# Mutants of a nanobody designed against a DUF6876 domain-containing protein

The target was a DUF6876 domain-containing protein from Burkholderiaceae.

Target sequence: MSNAQQPITNGNDENRGGSSAPQALTTADDATHLKDGTIDANNLRTALRHFTGTENLYGLGVLFRNAVYTDGVHFLIQSAQCAWFVTDSMAWVAQKVPGRNYDDGFMTVELHPQADGGAELLITDGNGKTLYTQRYTSHTFPLNEGIKLYAVWGETSRGPCWYLMLTSEY

Starting nanobody sequence (numbered sequentially, not by an antibody scheme): EVQLVESGGGLVQPGGSLRLSCAASGFTFRNYGMSWVRQAPGKGLEWIGRIDPEDITEYNPSLQSLVTISRDNSKNTLYLQMNSLRAEDTATYYCARYDFLTRSNDYWGQGTTVTVSS

All structures and effects on binding described here were computed by a prediction model, and none was measured in the laboratory.

(1) The nanobody mutation R103L was predicted to weaken binding greatly, and the starting design remained the parent sequence. R103, in CDR3, had donated hydrogen bonds to the backbone of target T52 and E169. A leucine side chain cannot make such bonds, which may explain why the mutant could not be placed reliably on the target.

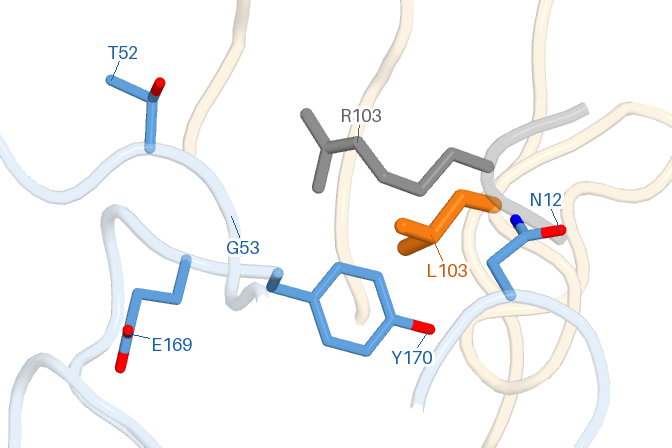
R103L overlaid on the parent pose near target T52, E169 and Y170, with the old side chain gray, the new one orange and target residues blue. Throughout, dashed lines are the polar contacts of just the one model drawn; the text follows the consensus of the predictions, so the two can differ.

(2) Y98I, also in CDR3, gave a better predicted binder and became the parent sequence. Y98 had rested against target Y170, which the smaller isoleucine only grazed. The nanobody shifted, and its R103 gained a hydrogen bond to the backbone of target Y170, so the benefit may have come from repositioning more than from the isoleucine's own contact.

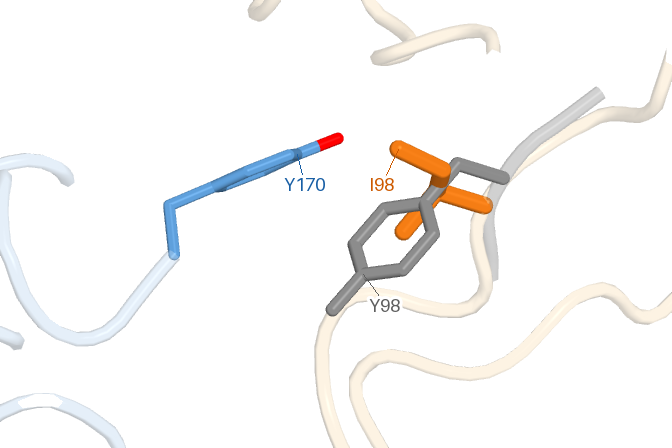
Y98I beside target Y170.

(3) E54D, in CDR2, was predicted to strengthen binding and was carried forward. The glutamate had packed against target T108 and Y150 and formed a salt bridge with K148. Aspartate preserved these contacts, added packing with target F106 and G126, and hydrogen-bonded to Y150. As the pose adjusted, nanobody N31 gained a hydrogen bond to the backbone of target G105, while nanobody D52 lost its packing against Y170. The shorter acid probably let the loop fit more snugly without giving up its charge pairing.

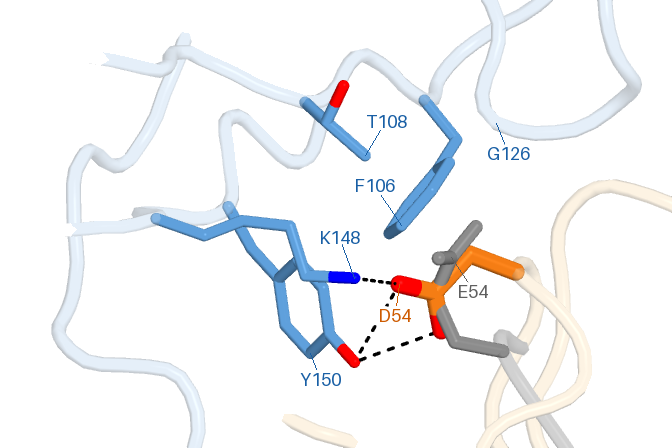
E54D among target F106, T108, G126, K148 and Y150.

(4) With P53A, predicted binding was much weaker than for the parent sequence. The CDR2 proline had lain against the rings of target F106 and Y170, and no dependable binding mode emerged with alanine. Alanine offers less nonpolar surface and leaves the backbone freer, and either change could have unsettled the loop.

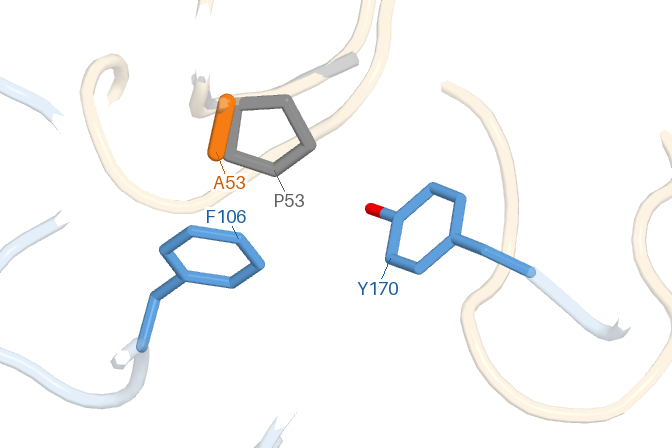
P53A overlaid on the parent pose beside target F106 and Y170.

(5) I56D left predicted binding essentially unchanged and was not retained. I56, in CDR2, had made only glancing contact with target K148 and Y150, whereas aspartate formed a salt bridge with K148 in a shifted pose. The new ion pair may only just have repaid the cost of drawing the charges away from water.

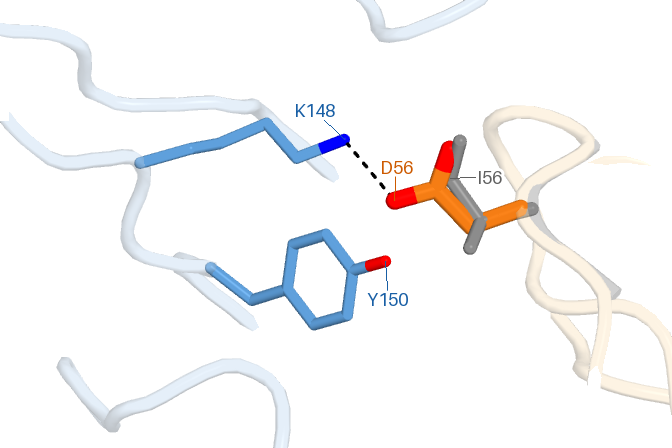
I56D near target K148 and Y150.

(6) The CDR2 mutant D54W+I56W was a far poorer predicted binder. The parent's D54 had paired with target K148 and hydrogen-bonded to Y150, with I56 at the fringe of the same patch. The mutant had no trustworthy pose. Lost charge and added bulk were both plausible causes, but the effects of the two tryptophans could not be separated.

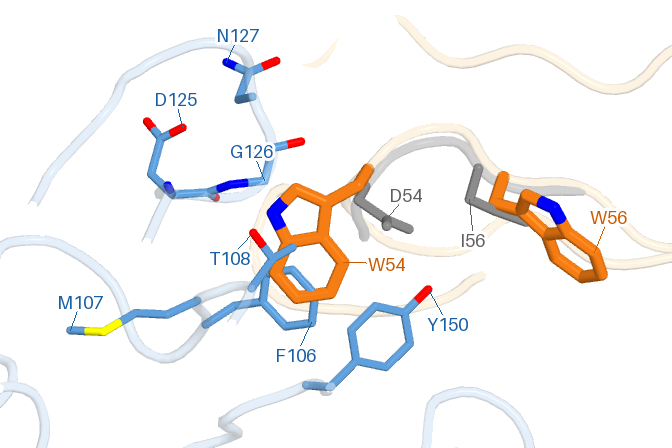
D54W+I56W overlaid on the parent pose near target F106, T108, G126 and Y150.

(7) R30H+R50W was expected to be a much weaker binder. In the parent sequence, R30 of CDR1 formed a salt bridge with target D104, while R50 of CDR2 lay against target Y170 and hydrogen-bonded to its backbone. The mutant's position on the target was uncertain. A mostly neutral histidine and a rigid tryptophan could each have disrupted these contacts, and neither was tried alone.

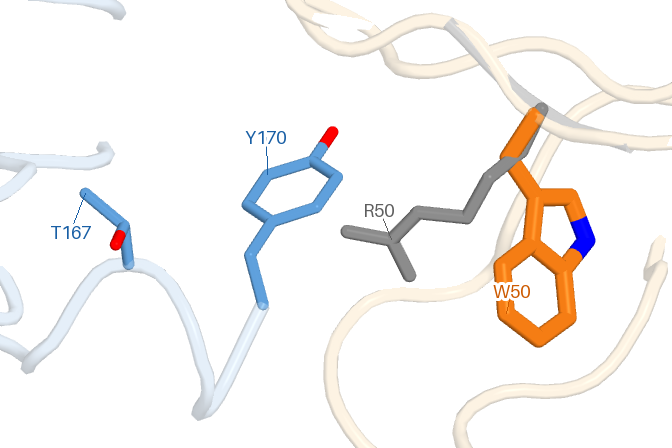
R50W overlaid on the parent pose beside target T167 and Y170.

(8) F100Y, in CDR3, was predicted to weaken binding sharply. F100 had nestled among target V152, W153, G154, Y163, M165 and Y170. Tyrosine hydrogen-bonded to the backbone of W153 and G154 but retained packing only with V152 and Y170, and in the altered pose nanobody D54 lost contact with target F106. The hydroxyl's new bonds apparently did not compensate for a poorer fit in this largely hydrophobic site.

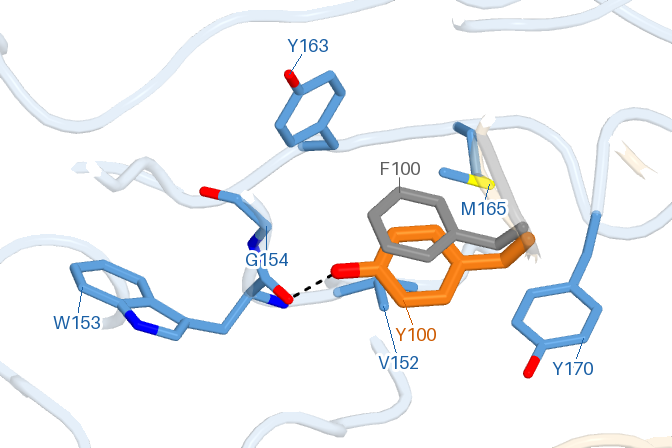
F100Y among target V152, W153, G154, Y163, M165 and Y170.

(9) R103Y made the nanobody a far poorer predicted binder. In this parent sequence, R103 hydrogen-bonded to the backbone of target T52, S168, E169 and Y170. No convincing complex was obtained with tyrosine, whose lone hydroxyl presumably could not replace a guanidinium group in reaching neighboring backbone carbonyls.

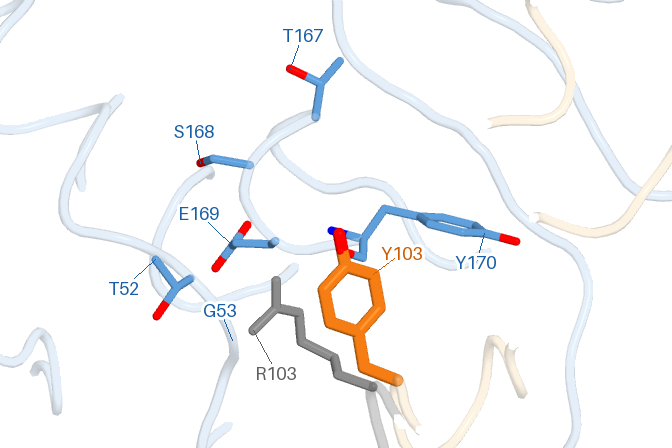
R103Y overlaid on the parent pose near target T52, S168, E169 and Y170.

(10) For P53Y, predicted binding was much weaker. The proline's fit against target F106 and Y170 gave way to an ill-defined pose, even though tyrosine can pack well with other aromatic rings. Since both a smaller and a larger residue fared badly, the site probably depended on proline's compact shape or its restraint of CDR2.

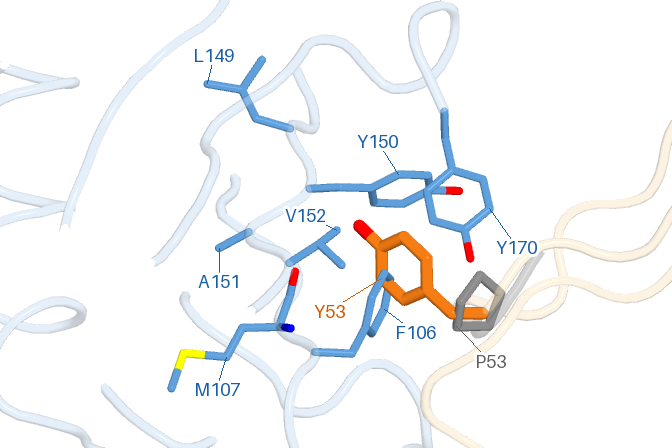
P53Y overlaid on the parent pose among target F106, Y150, V152 and Y170.

(11) R30K, in CDR1, was expected to bind about as well as the parent sequence and was not adopted. Although the pose moved, lysine reproduced the arginine's packing and salt bridge with target D104. A positive charge on a long, flexible side chain appeared sufficient here.

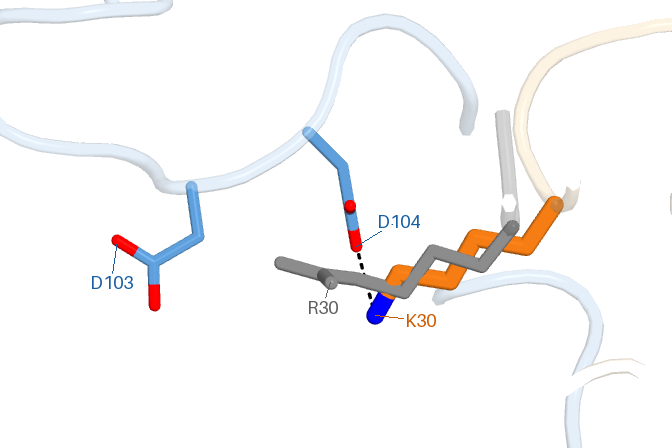
R30K beside target D103 and D104.

(12) G33A+D52N had no appreciable effect on predicted binding, and the parent sequence was kept. In CDR1, A33 maintained the glycine's backbone hydrogen bond to target Y170 and added packing against it. In CDR2, N52 touched and hydrogen-bonded to target Y150 just as aspartate had. With a shift in pose, nanobody N31 gained a backbone hydrogen bond to Y170, while nanobody R50 and D54 lost packing with target Y170 and F106, respectively. These gains and losses may have cancelled.

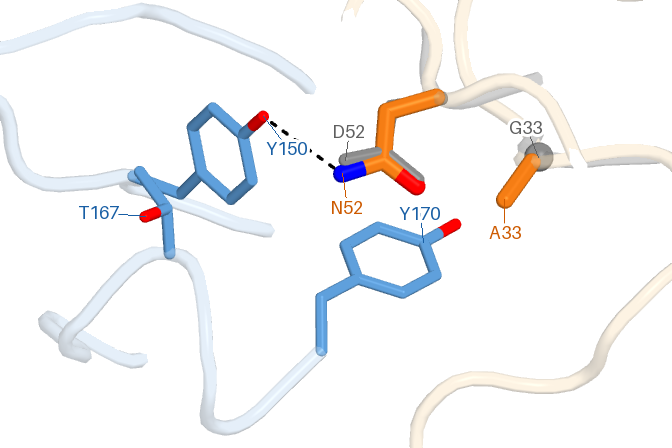
G33A+D52N near target Y150, T167 and Y170.

(13) With D54N, predicted binding was about the same, so aspartate stayed. Asparagine replaced the salt bridge to target K148 with a hydrogen bond, bonded to the backbone of G126 and still lay against F106 and Y150, although nanobody R30, N31 and R50 lost some contact. A short polar side chain thus seemed to matter more at position 54 than the charge itself.

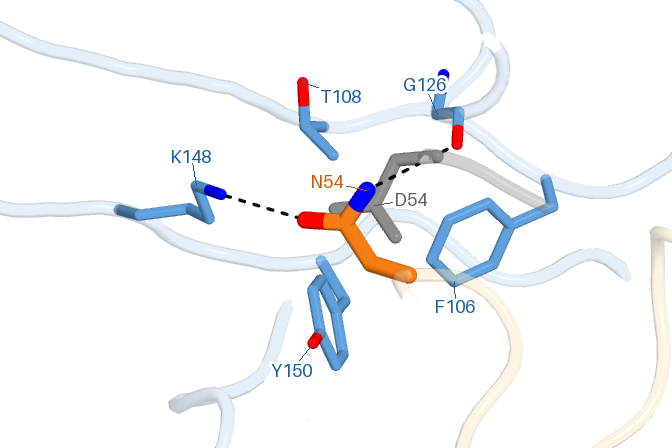
D54N among target F106, T108, G126, K148 and Y150.

(14) I56D+I98Y was expected to be a stronger binder and became the parent sequence. Where the isoleucines had scarcely reached the target, D56 formed a salt bridge with target K148 and the restored Y98 packed against target Y170. Nanobody D52 also regained contact with Y170, whereas nanobody R50 lost its hydrogen bond there and R103 its packing with target T52 and E169. I56D alone had been neutral, and isoleucine had outperformed tyrosine at position 98 in the starting design. The value of Y98 therefore appeared to depend on the accompanying CDR2 residues.

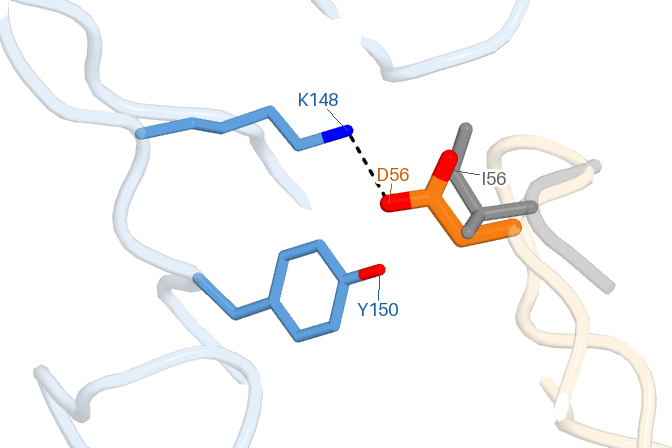
I56D beside target K148 and Y150.

(15) G33I+R103A was predicted to weaken binding greatly. The backbone of nanobody G33 had hydrogen-bonded to target Y170. R103 had bonded to the backbone of target T52 and Y170 and lain against G53 and the like-charged R16. The mutant could not be positioned with any certainty. Alanine removed the arginine's hydrogen-bond donors and isoleucine may have crowded Y170, but the share of each was unknown.

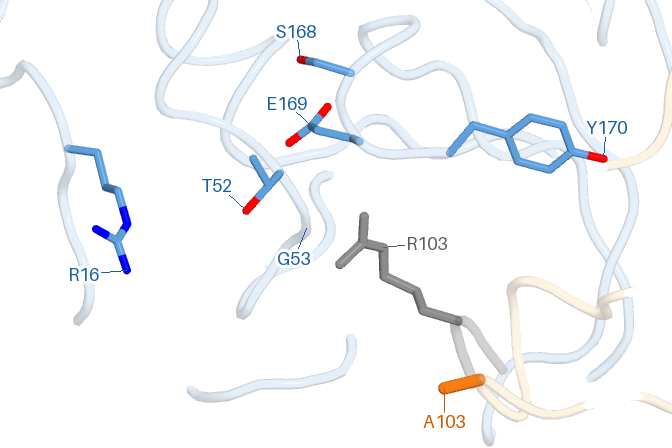
R103A near target R16, T52, G53 and Y170.

(16) R103Y, now made in the updated parent sequence, was again a much poorer predicted binder. Tyrosine removed a positive charge from beside target R16, yet no reliable pose resulted. The arginine's bonds to the backbone of target T52 and Y170 probably outweighed any repulsion.

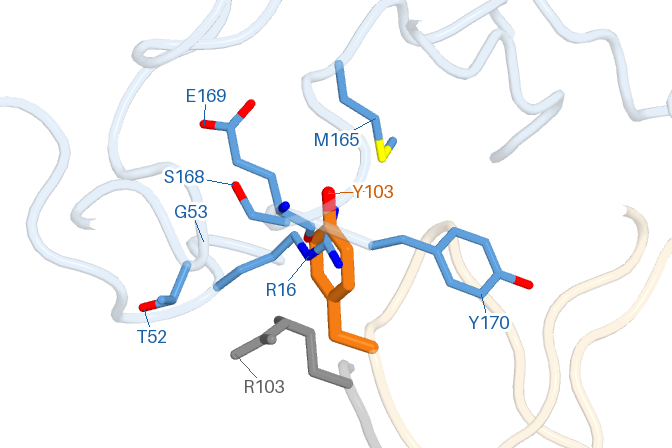
R103Y overlaid on the parent pose near target R16, T52, G53 and Y170.

(17) For the CDR3 mutant L101D+T102N, predicted binding was far weaker. L101 had leaned on target Y163, whereas T102 had made no consistent contact, and the mutant's binding mode was unresolved. Replacing a nonpolar contact with a carboxylate was a plausible cause, although an effect of T102N on loop shape could not be excluded.

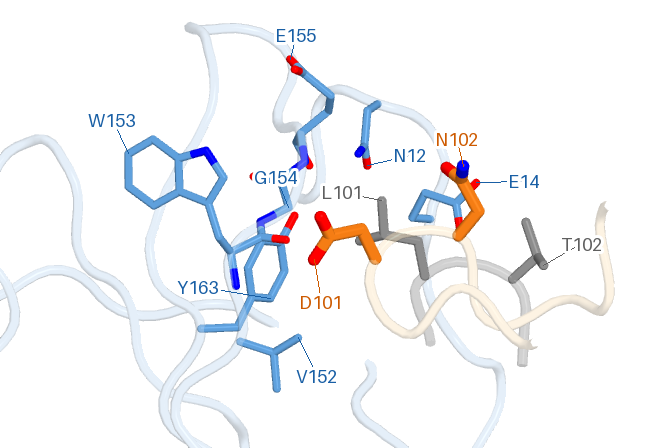
L101D+T102N overlaid on the parent pose near target G154, E155 and Y163.

(18) L101K was expected to be a much weaker binder than the parent sequence. Leucine's contact with target Y163 was not replaced by any well-defined arrangement, despite the nearby acidic target residues E14 and E155. Changing position 101 was thus enough by itself to cause a large predicted loss, and the results with both charges suggested a preference for a hydrophobic side chain.

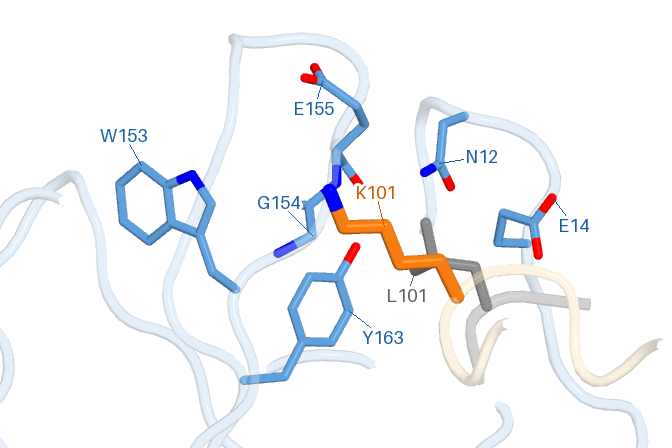
L101K overlaid on the parent pose near target E14, E155 and Y163.

The highest-ranked design was mutant 14, a far better predicted binder than the starting nanobody, with a confidently modelled interface. Because position 98 had returned to tyrosine, it differed from the start only by E54D+I56D.

Final sequence: EVQLVESGGGLVQPGGSLRLSCAASGFTFRNYGMSWVRQAPGKGLEWIGRIDPDDDTEYNPSLQSLVTISRDNSKNTLYLQMNSLRAEDTATYYCARYDFLTRSNDYWGQGTTVTVSS

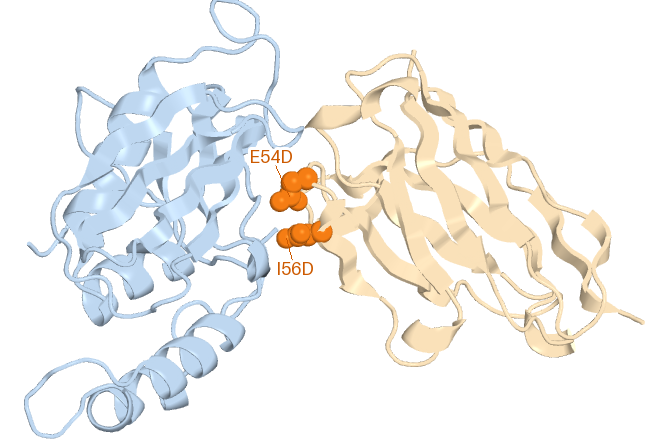
The whole final complex, with the target pale blue, the nanobody pale orange and the side chains of E54D+I56D as orange spheres.

Overall, the predictions favored a binder whose CDR2 and CDR3 gathered around target Y170 and the neighboring aromatic residues. In CDR3, they favored phenylalanine at 100 for the hydrophobic surface of target V152, Y163 and M165, leucine at 101 against Y163, and arginine at 103 to donate hydrogen bonds to the target backbone. In CDR2, they favored proline at 53 against target F106 and Y170, a short polar residue at 54 near K148, and a hydrogen-bonding partner for Y150 at 52. Nanobody D56 and Y98 were beneficial in combination, and either arginine or lysine at 30 served opposite target D104.

The predictions argued against replacing nanobody P53 or R103, adding a hydroxyl at 100 or placing a charge at 101. Bulky residues at 33, 50, 54 and 56, and histidine at 30, were also suspect, although they appeared only in double mutants. An added hydrogen bond or salt bridge did not ensure stronger predicted binding, and the favored design gained its polar contacts while keeping its hydrophobic core contacts in place.